Interviewer: The target is a putative snRNP Sm-like protein.

Target sequence: MELRPLDALNEARNKRVLLELKNGKQYIGKLKSFDIHINTVLEDAEEHVDGELKRKIGTTFIRGDTIILISIE

Starting binder: MKVLLIFNDRRRNRFIAEYVSPEAARKLLRAIRRAYNQDGRPRIVIRFRRNGEIIVKIFTESPDDPEEFEIEIEDD

Computed backbone of the complex, before any changes:
């Protein structure tokens, strides 16, 4: 049975997620909202590069077309 | 324990969701990050096999020698 991506994201609402972006950066934060294109809003977001925290951004918007994958634990 | 990965399948213009082991997730993320740290523009190809495996091929600027590895999907 295939898991629908939007159903998976709905289950991850208010949980911390990791977004791997096409520009080689990772954003880690609490998943607050998303749409059908998987454009996402993260709260308490952190920007990571090469596994290292570079800065804390707070609330940020990430375009779905920049996302390679989303990791949810 | 499982990790849920949502992949951006650009060839099919859709996202795909799969559960994998934490170790498989870590290996995949490490491979992707490594590819981006190399000189070149990695091309990542994800294929689903009928036996429940995911094959990830990562191509760099050296197209004749792609890095390939398998990720087993957790059934639960």
């Amino acid at each position: 049975m295939e898991l629908r991506p939007l159903d998976a994201l709905n289950e991850a609402r208010n949980k911390r997620v990791l977004l791997e972006l096409k520009n080689g950066k990772q954003y880690i934060g609490k998943l607050k909202s998303f749409d059908i294109h998987i454009n996402t809003v993260l709260e308490d977001a952190e920007e990571h590069v090469d596994g290292e925290l570079k800065r804390k951004i707070g609330t940020t918007f990430i375009r779905g077309d920049t996302i390679i994958l989303i990791s949810i634990e | 324990m499982k990790v849920l990965l949502i992949f951006n399948d650009r060839r099919r213009n859709r996202f795909i969701a799969e559960y994998v082991s934490p170790e498989a997730a870590r290996k995949l993320l490490r491979a992707i990050r490594r590819a981006y740290n190399q000189d070149g523009r990695p091309r990542i190809v994800i294929r689903f096999r009928r036996n429940g495996e995911i094959i990830v091929k990562i191509f760099t600027e050296s197209p004749d020698d792609p890095e390939e590895f398998e990720i087993e999907i957790e059934d639960d």

Designer: All structures and binding effects here are computed predictions, not experimental measurements.

Interviewer: Is the binder replacement Glu18Phe expected to enhance or reduce affinity?

Designer: It is expected to enhance it, and becomes the current lead. Glu18 has no steady target contact, and Phe18 only grazes target Met1. The benefit may be indirect: binder Ala17 gains a backbone hydrogen bond with target Leu3, and binder Phe48 meets target Glu2, though a few contacts elsewhere disappear.

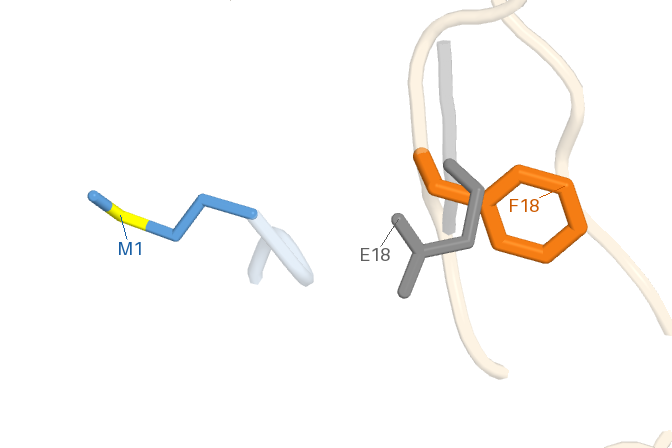
Glu18Phe near target Met1, with the old side chain gray, the new one orange and target residues blue. Only one of the repeated predictions is pictured each time, with dashes for its possible hydrogen bonds; the description keeps to bonds found in a majority of the models.

Interviewer: With Tyr19Val, would binding suffer?

Designer: No, predicted binding holds steady, so the current lead stays. On the binder's second strand, Tyr19 rests against target Leu3 and hydrogen-bonds to target Glu11. Valine gives up both but makes a backbone hydrogen bond with target Met1, which may compensate.

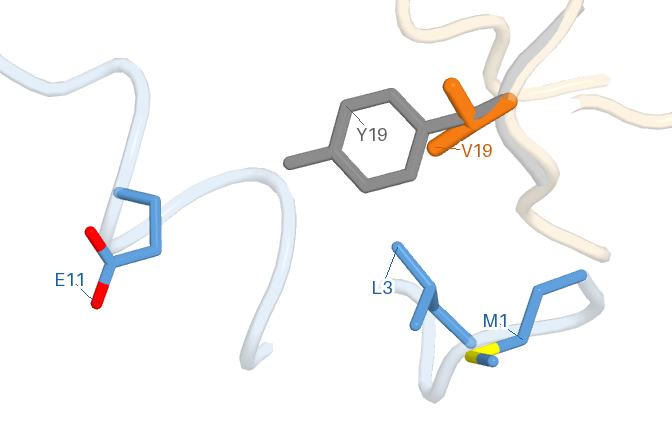
Tyr19Val with target Met1, Leu3 and Glu11.

Interviewer: What would you expect from Ile32Tyr?

Designer: Much weaker binding, probably. Ile32, on the binder's helix, lies against target Ile68. Tyrosine keeps that contact and reaches target Glu20 and the Leu21 backbone, but binder Tyr36 loses its packing with target Lys22 and Ile68. The larger ring seems to displace its neighbor.

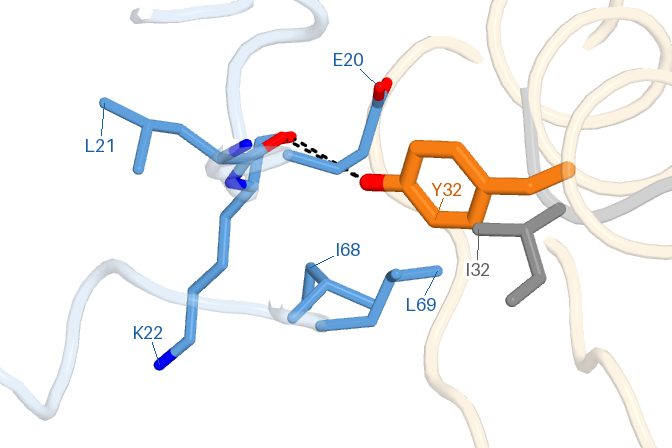
Ile32Tyr with target Glu20, Leu21, Lys22 and Ile68.

Interviewer: Does the Ile32Glu variant outperform the current lead?

Designer: No, it is predicted to do far worse, and its placement on the target is too uncertain to describe contacts. A charged side chain presumably suits the greasy target Ile68 poorly, especially with acidic Glu20 nearby.

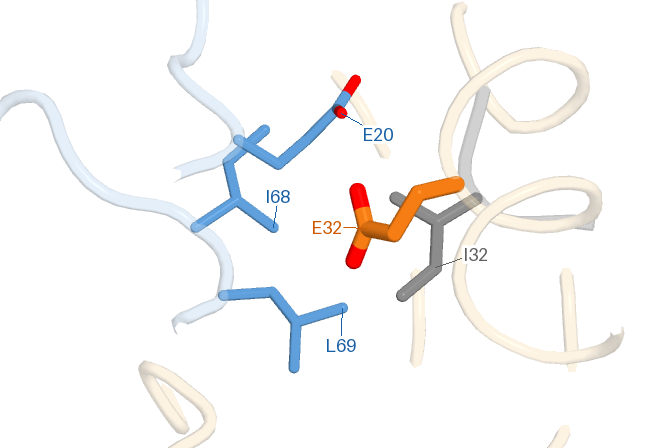
Ile32Glu with target Glu20, Ile68 and Leu69.

Interviewer: Should Asn8Lys raise or lower affinity?

Designer: The prediction is a sharp drop, again without a reliable bound arrangement. Asn8, on the binder's first strand, hydrogen-bonds to the backbone of target Ile67 and pairs with target Ile68. A long, charged lysine probably cannot reproduce that close polar fit.

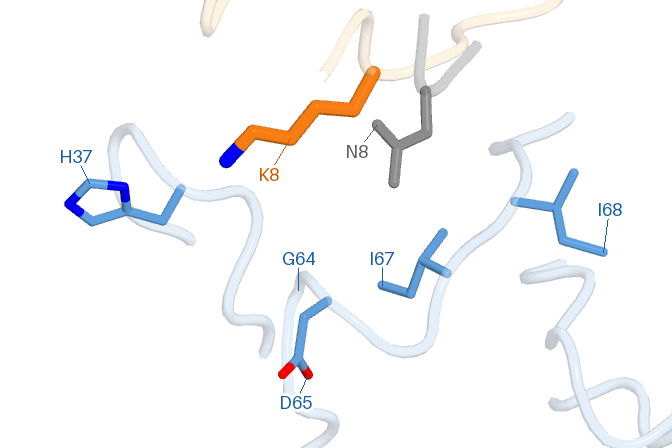
Asn8Lys with target Gly64, Asp65, Ile67 and Ile68.

Interviewer: Would Pro22Arg hurt binding?

Designer: No, modelled binding improves, making this the current lead. Pro22, in the binder's helix, has no lasting target contact, while arginine just reaches target Glu73. Opposite charges plausibly help. Binder Leu29 also regains contact with target Glu20.

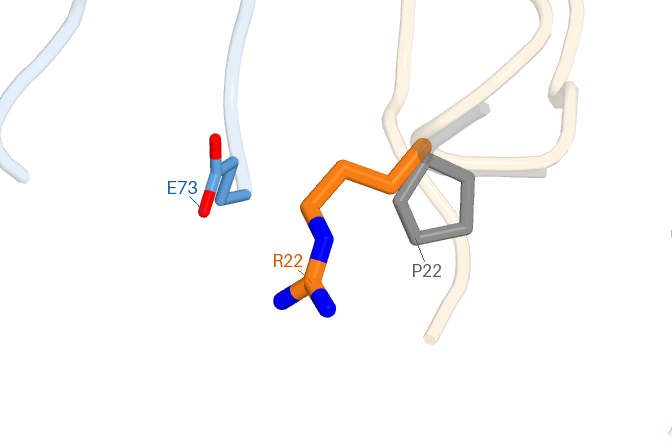
Pro22Arg with target Glu73.

Interviewer: What do you expect from Ile16Leu + Leu29Arg?

Designer: Roughly unchanged binding, so neither is kept. Either residue at binder position 16 only brushes target Glu2. On the helix, Leu29 touches target Glu20 and Leu69; arginine keeps Leu69, adds target Leu18 and forms a salt bridge with Glu20. However, binder Arg33 loses its packing against target Glu20 and Gln26, so gains and losses may cancel.

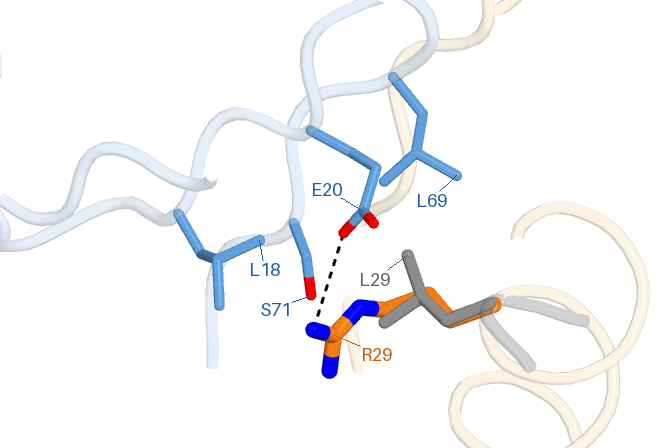
Leu29Arg with target Leu18, Glu20 and Leu69.

Interviewer: Does Ile16Val alone beat the current lead?

Designer: No, it underperforms in the predictions. Valine, on the second strand, sits more firmly against target Glu2 than isoleucine does, and binder Ile6 gains contact with target Ile70. Those contacts don't explain the decline.

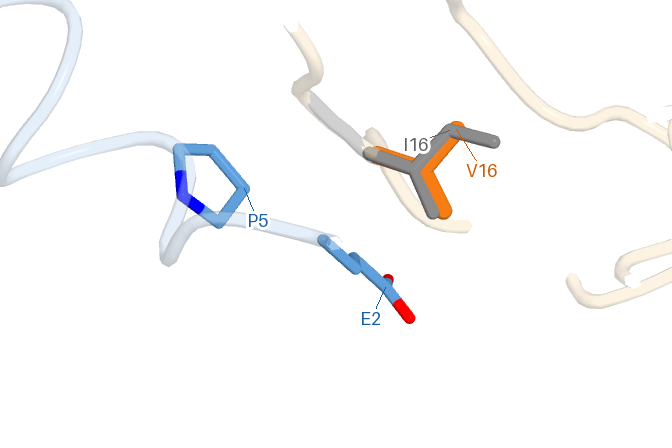
Ile16Val with target Glu2 and Pro5.

Interviewer: Is Arg22Glu likely to enhance or reduce affinity?

Designer: It is expected to reduce it. The binder's positive charge near target Glu73 becomes a negative one. Repulsion is the likely cause, consistent with arginine's earlier advantage over proline.

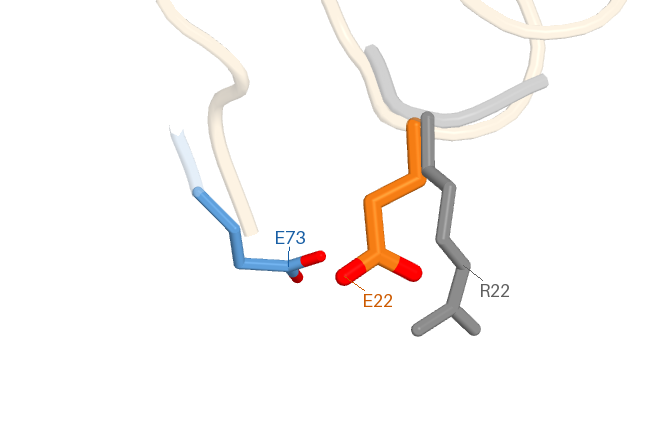
Arg22Glu with target Glu73.

Interviewer: Would binding suffer with Leu5Met + Leu29Phe?

Designer: Yes, severely, by prediction. On the binder's first strand, position 5 shifts from target Ser71 to Leu69. Phe29 keeps target Glu20 but trades Leu69 for Leu18, and binder Arg33 again loses its packing with target Glu20 and Gln26. Crowding is possible, but neither replacement can be blamed alone.

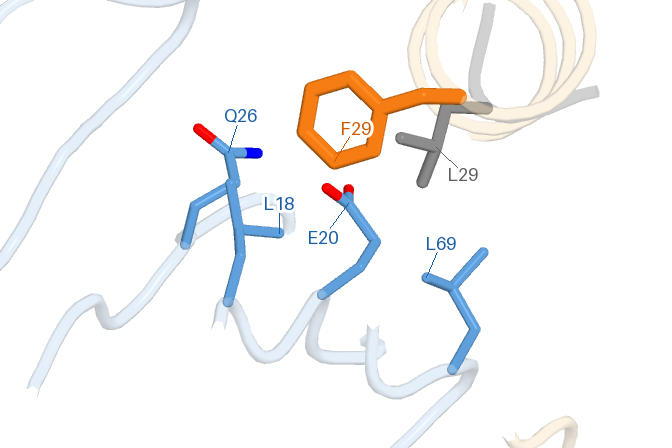
Leu29Phe with target Leu18, Glu20, Gln26 and Leu69.

Interviewer: What would Phe15Thr + Phe48His do?

Designer: Expect much weaker binding. Phe15, on the binder's second strand, covers target Pro5, Ile38 and Ile67, whereas threonine reaches only Pro5. On the third strand, His48 replaces packing against target Glu2 with a hydrogen bond. Uncovering the hydrophobic patch looks costly, though the two effects aren't separated.

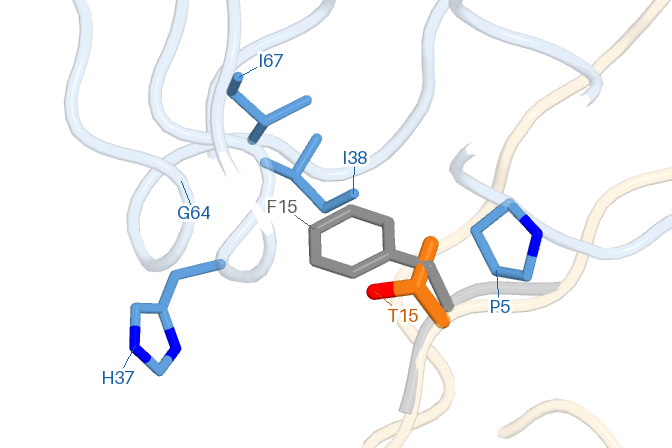
Phe15Thr with target Pro5, Ile38 and Ile67.

Interviewer: Is it correct that Ala17Tyr outperforms the current lead?

Designer: No, its computed binding is far worse. Binder Ala17 nestles against target Leu3, backbone bonded to backbone. Tyrosine still hydrogen-bonds to Leu3 and adds target Pro5, but binder Ile6, Asn8 and Tyr19 lose packing with target Ala8, Ile68 and Leu3, respectively. Its bulk may pry the surfaces apart.

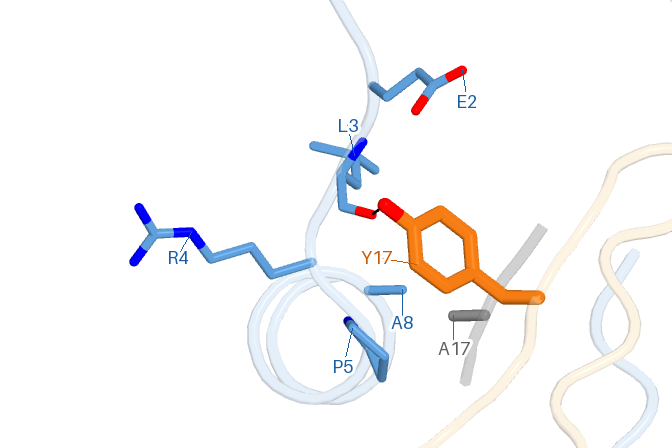
Ala17Tyr with target Leu3, Pro5 and Ala8.

Interviewer: Is Leu29Ala + Pro66Val expected to strengthen or weaken binding?

Designer: It is expected to strengthen it, and both enter the current lead. Ala29 gives up target Glu20 and only skims Leu69, while binder Leu5 and Ile6 gain contact with target Leu69 and Ile70. Position 66, on the fifth strand, has no steady target contact either way. Alanine might let the first strand settle, or valine might suit its strand better than proline; the credit can't be divided.

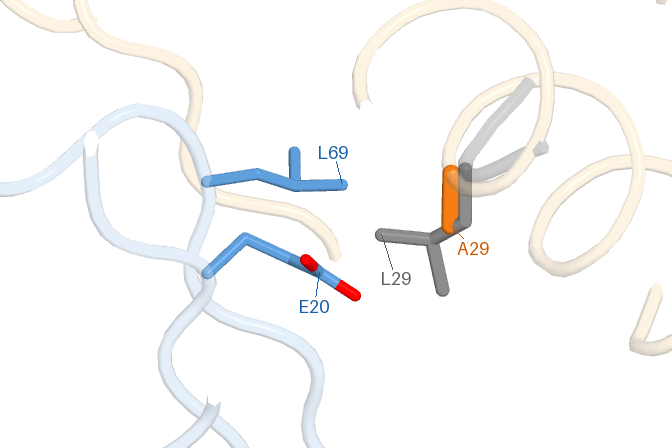
Leu29Ala with target Glu20 and Leu69.

Interviewer: Would Ile6Leu harm binding?

Designer: Yes, the predicted loss is large. Binder Ile6 fits among target Ala8, Leu9, Ile70 and Ile72. Leucine keeps the backbone hydrogen bond with Ile70 but exchanges Ile72 for target Pro5. The two side chains are the same size, so shape probably matters, perhaps along with isoleucine's preference for strands.

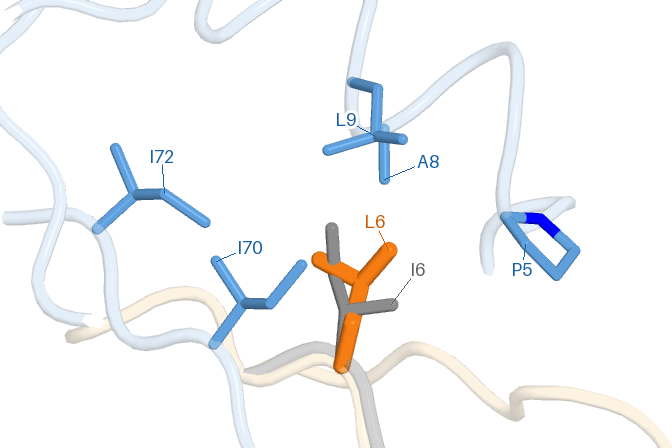
Ile6Leu with target Pro5, Ala8, Leu9, Ile70 and Ile72.

Interviewer: What would you expect from Ala29Arg + Ile46Pro?

Designer: Weaker binding, most likely. Arg29 extends to target Leu18 and Leu69, with no salt bridge this time, and binder Leu5 loses Leu69. Position 46 has no steady target contact before or after, but proline could disturb the binder's third strand. Either replacement might be responsible.

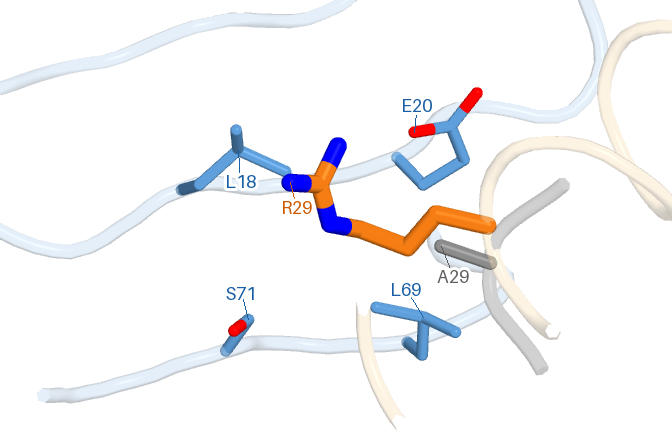
Ala29Arg with target Leu18, Glu20 and Leu69.

Interviewer: Does Val3Thr outperform the current lead?

Designer: No, it is predicted to fall far short. Val3, on the binder's first strand, lies snugly against target Ser71 and Glu73, while threonine only lightly contacts those two and Ile72. Swapping a methyl for a hydroxyl apparently loosens the fit.

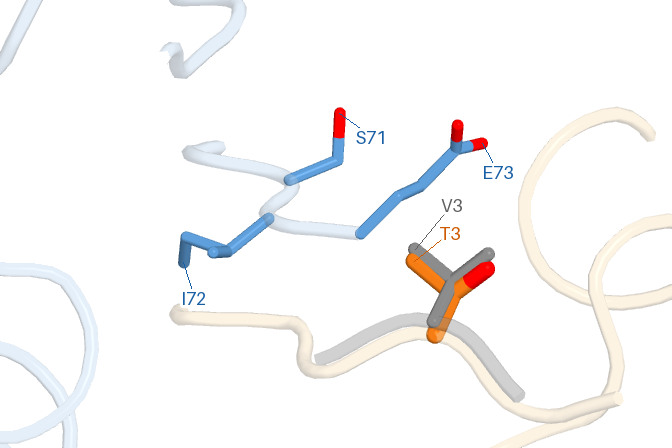
Val3Thr with target Ser71, Ile72 and Glu73.

Interviewer: Which design comes out best overall?

Designer: The one carrying Glu18Phe + Pro22Arg + Leu29Ala + Pro66Val. It is predicted to bind far better than the start, with a confidently modelled interface.

Final binder: MKVLLIFNDRRRNRFIAFYVSREAARKLARAIRRAYNQDGRPRIVIRFRRNGEIIVKIFTESPDDVEEFEIEIEDD

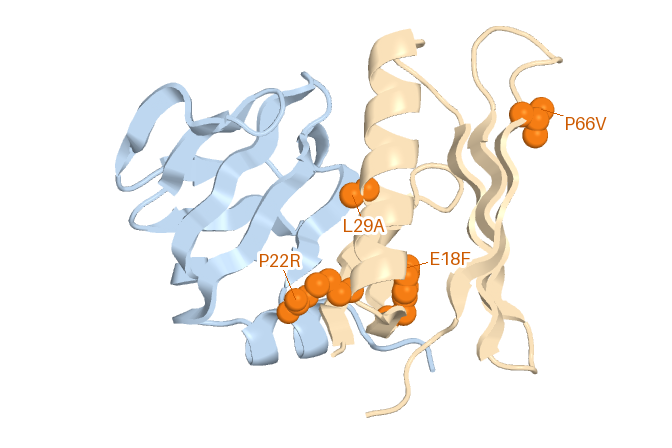
The whole final complex, with the target pale blue, the binder pale orange and side chains that differ from the start as orange spheres.

Interviewer: What does this target want from a binder?

Designer: The predictions favor a strand that pairs with the target's own, through backbone hydrogen bonds from binder Leu4, Ile6 and Asn8 to target Ile72, Ile70 and Ile68. Along it, they favor branched, nonpolar side chains at Val3 and Ile6, and a compact polar one at Asn8.

On the binder's second strand, they favor a small Ala17 against target Leu3, phenylalanine at 18, and isoleucine over valine at 16. Phe15 covers the target's hydrophobic patch and probably helps, while position 19 tolerates valine. On the helix, Ile32 and Tyr36 cover target Ile68, and Arg22 and Arg33 form salt bridges with target Glu73 and Glu20. Alanine suffices at 29, at least alongside Val66.

The predictions disfavor bulky rings at binder positions 17 and 32, negative charge at 22 and 32, lysine at 8, and even the seemingly mild threonine at 3 or leucine at 6. A new contact is a poor bargain when it costs neighboring residues theirs.